# Minibinder replacements against a Microgenomates peptidase A2 domain-containing protein

The target was a peptidase A2 domain-containing protein from the Microgenomates group.

Target sequence: MTVFLPEVFPYQKLRGDFYPIVSAFVNLRADQPKTKTWALVDSGASISIFRPEIAVQLGIKIERGKPIDLEGVGGSIKGYIHELNLQISHKTIKCSVVFSKNYNVSVNLLGRAGFFESFLITFNEPKKQLTLL

Starting binder: MRRAWRRRERGLRRFLRRVRSLPPSAKATFRGVVRDADGRVLAEDRAEYERGVVTLYFRYPDALR

All structures and outcomes here came from computation, not from laboratory measurement.

## T55S, L56N, D62W

The design with T55S, L56N and D62W scored below the starting binder, which remained the incumbent. The replacements made the third strand more polar and put an aromatic ring in the following loop. Neither binder could be placed reliably on the target, so contacts offered no explanation.

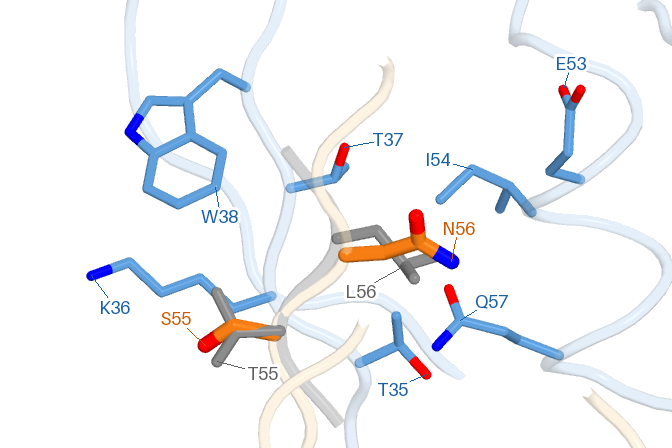
L56N and T55S near target Lys36, Trp38 and Ile54, with old side chains gray, new ones orange and target residues blue. Here and below, any dashes link polar atoms that lie close in one sampled model; only those that persist from model to model count as bonds in the text.

## Y57D, A63N, L64N

Together, Y57D, A63N and L64N were predicted to boost binding greatly, and this design became the incumbent. A credible complex emerged, with Asp57 on the binder's third strand against target Trp38. Neither new loop asparagine held a steady contact, and no single replacement could be credited.

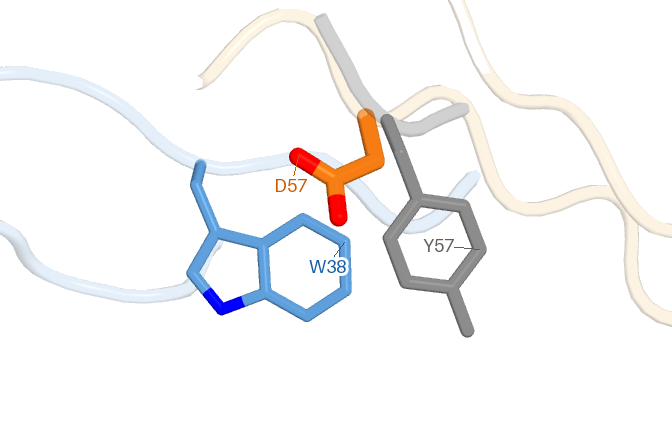
Y57D beside target Trp38.

## F58Q, R59Y, D62W

The loop replacements F58Q, R59Y and D62W were predicted to be very harmful. In the incumbent, Phe58 lay against target Arg51, Ile54 and Asn108, Arg59 hydrogen-bonded to target Gln12, and Asp62 met target Leu14 and Arg15. The variant had no dependable placement, perhaps for want of that ring or hydrogen bond.

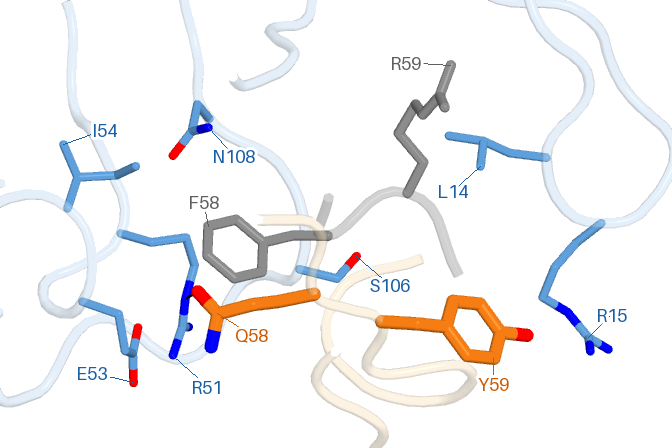
F58Q and R59Y with target Leu14, Arg51 and Ile54.

## R40G, L56F

With R40G and L56F, the design scored far below the incumbent. Binder Arg40 had no lasting contact, but Leu56 paired its backbone with target Lys36 and nestled among target Thr35, Ile54 and Gln57. A bulkier ring there, or a looser loop at 40, might explain why the complex became uncertain.

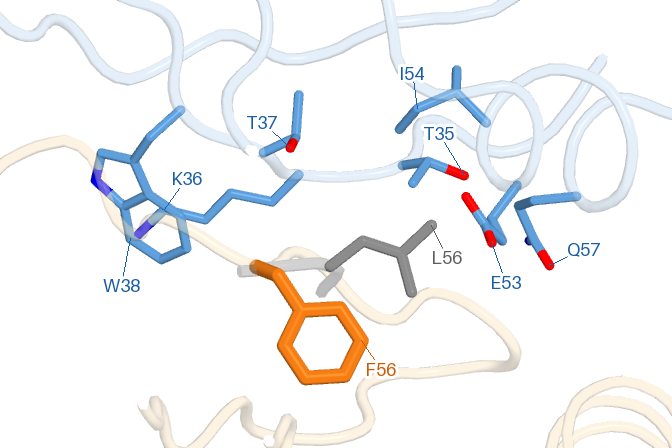
L56F overlaid on the incumbent's pose, near target Thr35, Ile54 and Gln57.

## L56R, F58Y, Y60F

L56R, F58Y and Y60F were predicted to diminish binding sharply. Arginine brought charge to a binder position beside target Ile54, plausibly a poor match. The binder also gained a hydroxyl at 58 and lost one at 60, which had touched target Arg15. No reliable complex remained to separate these effects.

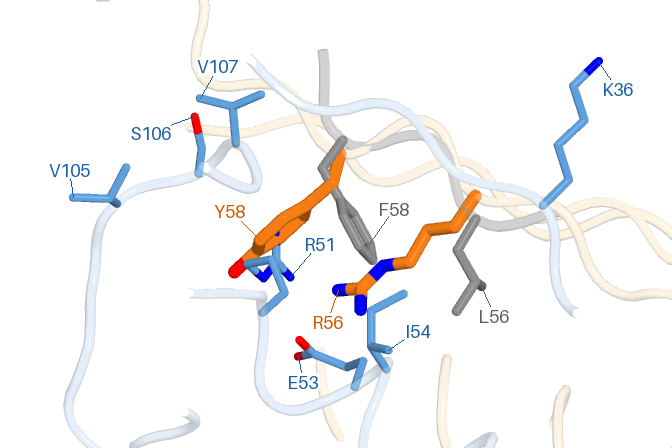
L56R and F58Y on the incumbent's pose, near target Lys36, Arg51 and Ile54.

## E9R, L12V, D62Y

The combination E9R, L12V and D62Y scored above the incumbent and replaced it. On the binder's helix, Glu9 had only grazed target Glu53. Arg9 lay against target Pro52 and Glu53 and hydrogen-bonded to target Asn104 and the Lys101 backbone, suggesting that a long, positive hydrogen-bond donor suited this patch.

Binder Val12 kept leucine's contact with target Glu53, while Tyr62 gave up target Leu14 and Arg15 and merely brushed Leu40. Elsewhere, binder Arg13 reached target Val56, and binder Phe58 reached target Glu53.

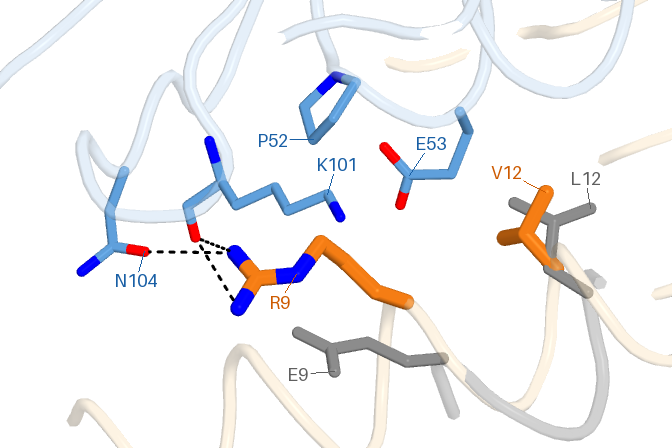
E9R and L12V with target Pro52, Glu53, Lys101 and Asn104.

## W5Q, G32A, N64L

A large loss of binding was predicted for W5Q, G32A and N64L. Binder Trp5 had covered target Asn104, Val105 and Ser106, whereas binder Gly32 and Asn64 had no stable contacts. The variant's placement was uncertain, leaving the cause open.

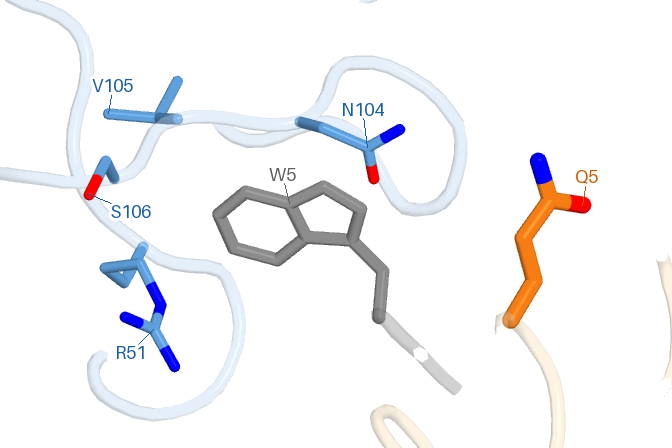
W5Q on the incumbent's pose, near target Asn104, Val105 and Ser106.

## W5Q, G32A

W5Q and G32A without N64L also scored far below the incumbent. Again no dependable complex formed, so this pair sufficed for the loss, through the helix replacement, the first-strand replacement or both.

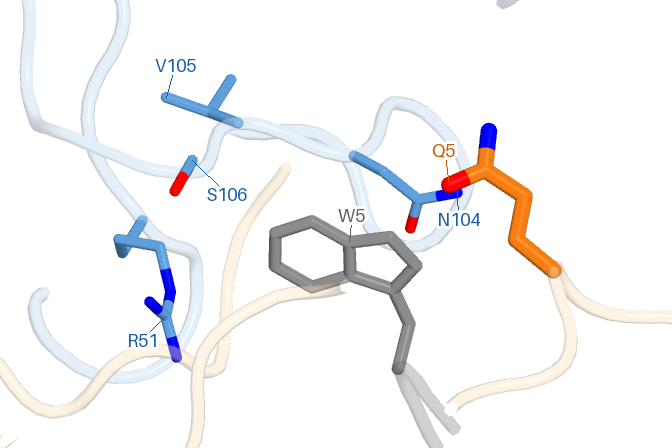
W5Q overlaid on the incumbent's pose, with target Arg51 and Asn104.

## V53F, F58P, Y60R

V53F, F58P and Y60R were predicted to be strongly harmful. Binder Val53 had only skimmed target Lys34, but proline removed the ring lying on target Arg51, Glu53 and Ile54. Arginine also put a like charge where binder Tyr60 had hydrogen-bonded to target Arg15. Either change could have unsettled the docking.

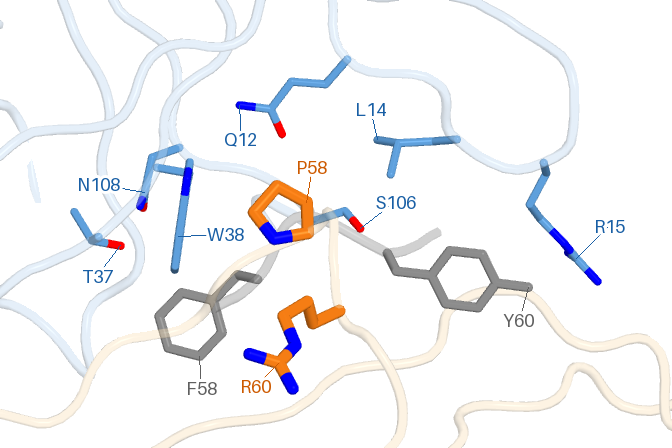
F58P and Y60R on the incumbent's pose, near target Arg15, Trp38 and Asn108.

## F58Y, Y60F, Y62W

The aromatic exchanges F58Y, Y60F and Y62W scored far below the incumbent. Binder Tyr58 kept phenylalanine's neighbors, but Phe60 left target Arg15 for Leu14, and binder Asp45 lost its salt bridge to target Arg51. These polar losses may have outweighed new backbone hydrogen bonds to target Ser106.

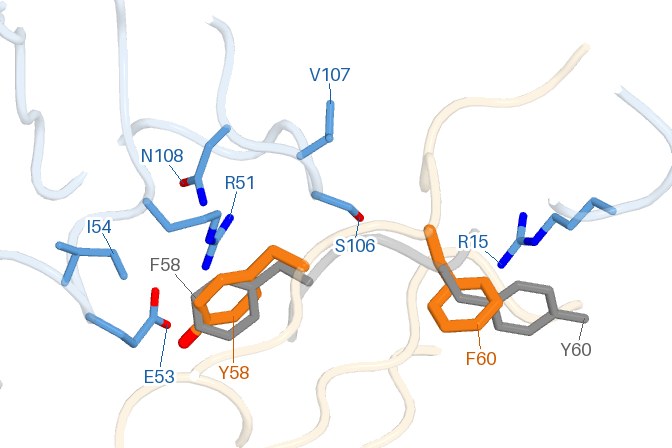
F58Y and Y60F with target Arg15, Arg51 and Ser106.

## R9E, D45T, R59V

R9E, D45T and R59V were predicted to diminish binding. Binder Glu9 put a negative charge near target Glu53, and Thr45 lost the salt bridge to target Arg51. Binder Val59 found target Leu14 and Val107 but dropped the hydrogen bond to target Gln12. The new nonpolar contacts apparently did not compensate for poorer charge pairing.

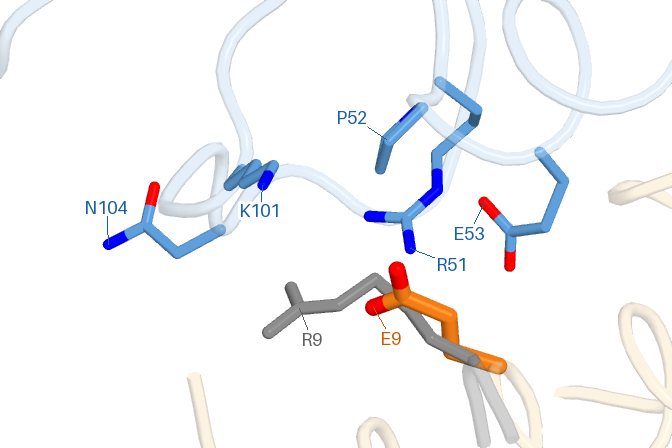
R9E with target Arg51, Glu53 and Asn104.

## R9K, T55V, L56F

The design carrying R9K, T55V and L56F scored far below the incumbent. Binder Lys9 lost arginine's hydrogen bonds and scarcely reached target Lys101, suggesting that charge alone was insufficient. On the binder's strand, Val55 lost target Trp38, while Phe56 kept its packing but lost the backbone hydrogen bond to target Thr37.

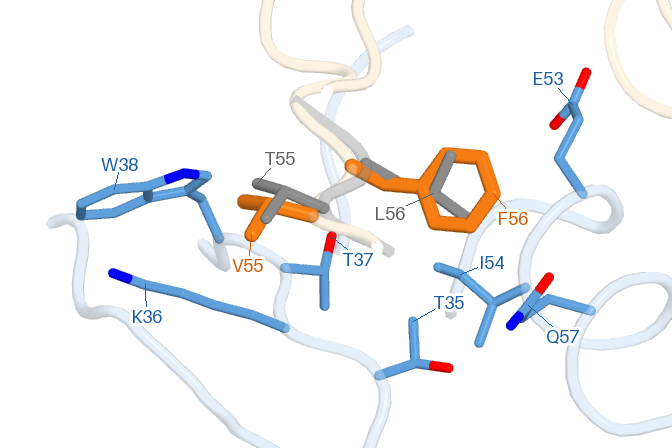
L56F and T55V with target Lys36, Thr37 and Trp38.

## G32A, N64L

G32A with N64L was predicted to be very harmful. Binder Leu64 gained target Tyr19 and Val107, but the binder shifted and its Arg13 left target Val56. Binder Ala32 held no steady contact, so any harm from its methyl group was presumably indirect, through the fold.

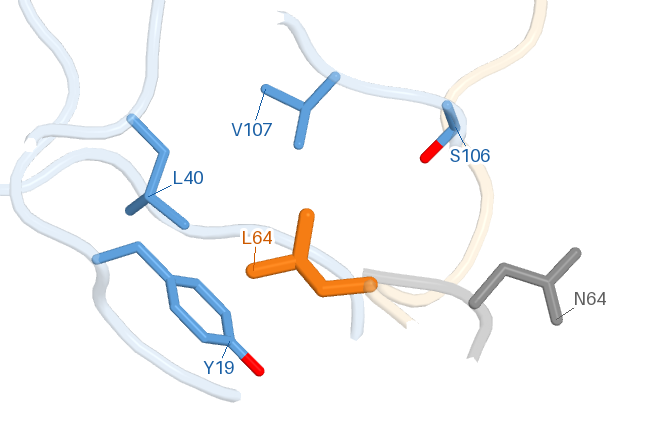
N64L with target Tyr19 and Val107.

## W5Q, R8T

W5Q with R8T was predicted to boost binding greatly, giving a new incumbent. Binder Gln5 surrendered tryptophan's packing and only brushed target Asn104. Binder Thr8 made no steady contact but removed a positive charge near target Arg51, plausibly easing repulsion. Binder Arg9 gained packing against target Arg51 and a hydrogen bond to the target's Val105 backbone, and the backbone of binder Pro61 bonded to target Arg15.

Trp5 was therefore dispensable in this binder, which cast suspicion on G32A in the earlier W5Q designs.

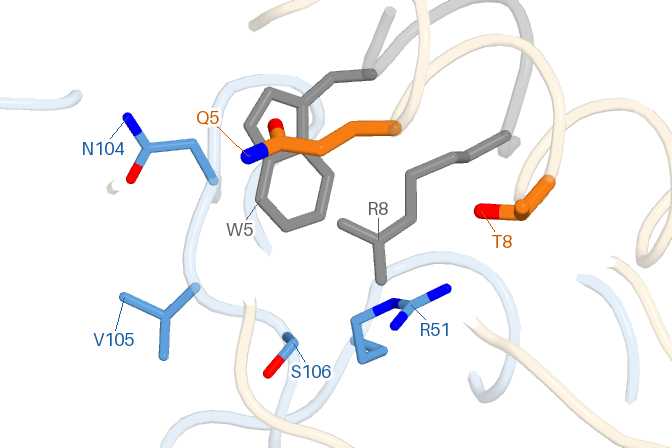
W5Q and R8T with target Arg51, Asn104 and Val105.

## R9F, F58M, R59Y

R9F, F58M and R59Y scored far below the new incumbent. Phenylalanine could not reproduce binder Arg9's hydrogen bonds to the backbone of target Tyr103 and Val105. That loss, alongside removal of the binder's ring at 58 and arginine at 59, may explain why no clear docking emerged.

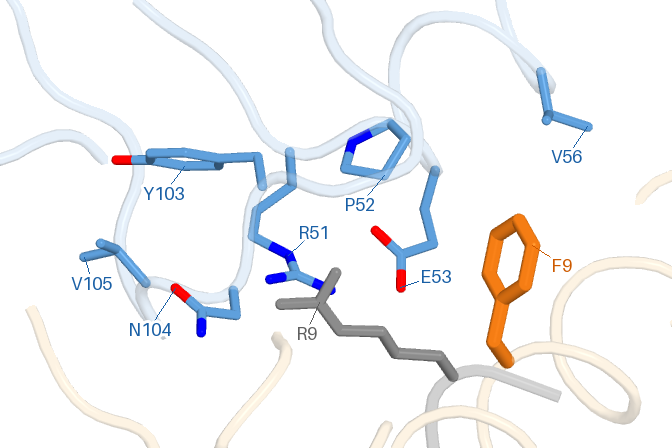
R9F with target Glu53, Tyr103 and Val105.

## M1E, D45E, Y60N

Predicted binding fell steeply with M1E, D45E and Y60N. Binder Met1 had hardly met target Tyr103, but Asp45 had paired with target Arg51 and Tyr60 had rested on target Leu14. Lengthening the acid or removing the ring might have mattered, although the complex was too uncertain to tell.

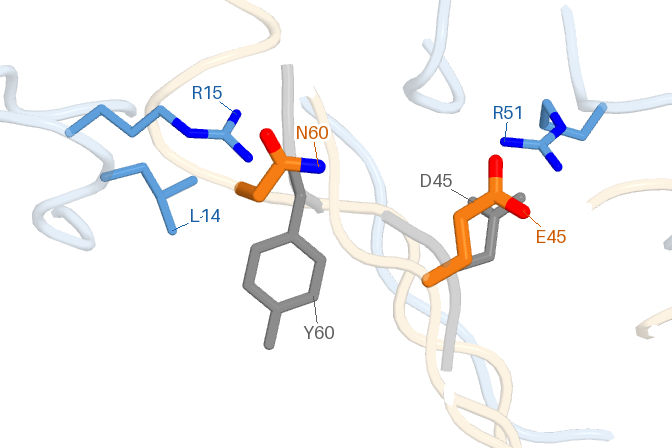
Y60N and D45E on the incumbent's pose, near target Leu14, Arg15 and Arg51.

## V54T, R59W, Y62N

V54T, R59W and Y62N were predicted to be highly harmful. Binder Thr54 added a hydrogen bond to target Gln57, Trp59 spread over target Leu14, Ile21, Leu40 and Val107, and Asn62 moved from target Ser106 to Lys13. However, the loop lost its hydrogen bonds to target Gln12 and Arg15, and position 59 left target Trp38. Broader hydrophobic contact seemed a poor substitute.

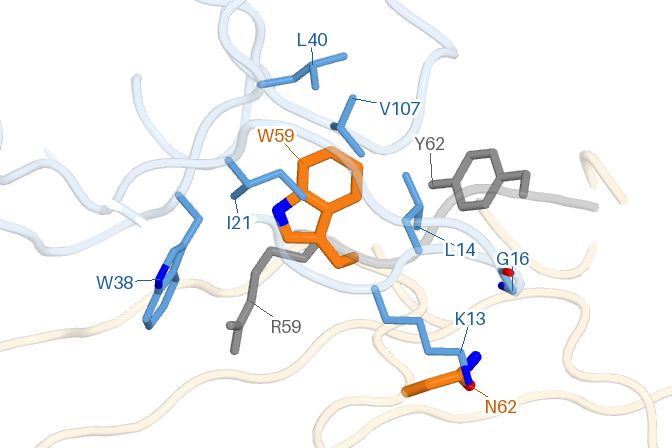
R59W and Y62N with target Lys13, Leu14, Ile21 and Trp38.

## R13I, D57E, F58A

With R13I, D57E and F58A, the design scored far below the incumbent. Binder Ile13 traded a salt bridge with target Glu53 for contact with Val56, and Ala58 left target Arg51, Glu53 and Ile54 for Ser106. Binder Glu57 still met target Trp38. The losses probably outweighed a new salt bridge from binder Arg9 to target Glu53.

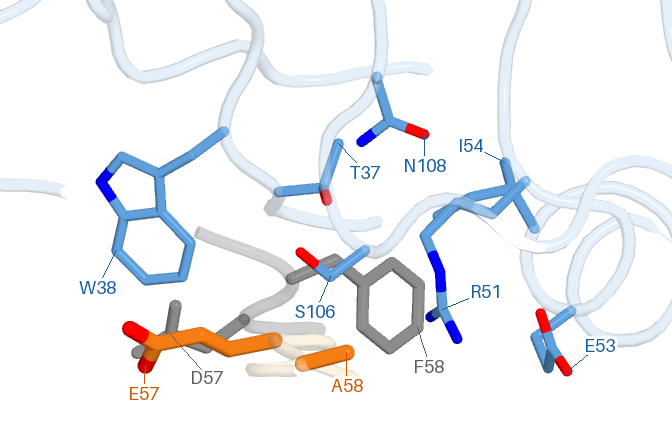
F58A and D57E with target Trp38, Arg51 and Ile54.

## R13N, F58W, Y60K

R13N, F58W and Y60K were predicted to diminish binding severely. They removed the binder charge paired with target Glu53, enlarged the ring beside target Ile54 and put lysine where tyrosine had met target Leu14. Any of these could account for the lack of a trustworthy complex.

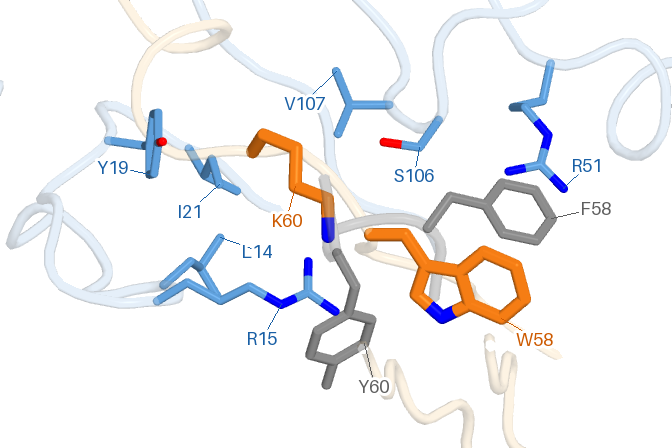
F58W and Y60K on the incumbent's pose, near target Leu14, Arg15 and Arg51.

## The resulting design

The best design came from the W5Q and R8T step and scored far above the start, with a confidently predicted interface. It carried W5Q, R8T, E9R, L12V, Y57D, D62Y, A63N and L64N.

Final binder: MRRAQRRTRRGVRRFLRRVRSLPPSAKATFRGVVRDADGRVLAEDRAEYERGVVTLDFRYPYNNR

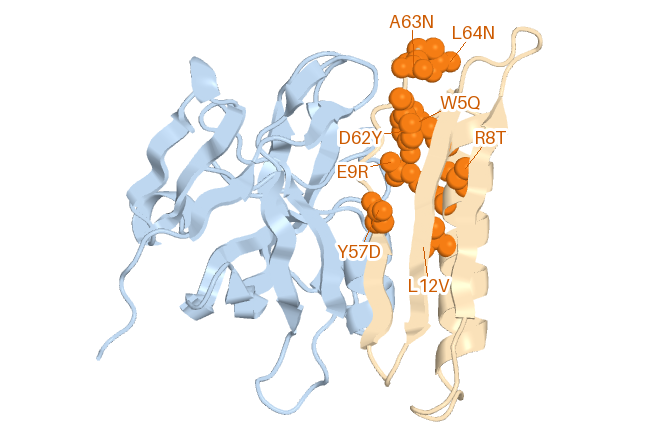
The whole final complex, with the target pale blue, the binder pale orange and side chains that differ from the start as orange spheres.

## What the predictions favored

Because replacements always came in groups, preferences at single positions remained inferences. The predictions favored a binder strand whose Val54 and Leu56 paired backbones with target Lys36, with leucine against target Ile54 and the small polar Thr55 and Asp57 against target Trp38. In the binder's adjoining loop, they favored Phe58 on target Arg51, Glu53 and Ile54, Arg59 bonding to target Gln12, and Tyr60 beside target Leu14.

Around target Arg51 and Glu53, they favored well-placed charges: binder Asp45 bridging to the former, binder Arg13 to the latter, and binder Arg9 donating hydrogen bonds to nearby target backbone. Aliphatic binder Val12 and Leu16 rested on the target's helix.

Designs fared worse when they replaced binder Leu56, Phe58, Arg59 or Tyr60, even conservatively, broke either salt bridge, gave up Arg9 or put alanine at Gly32. The predictions also leaned against a positive charge at binder position 8, close to target Arg51.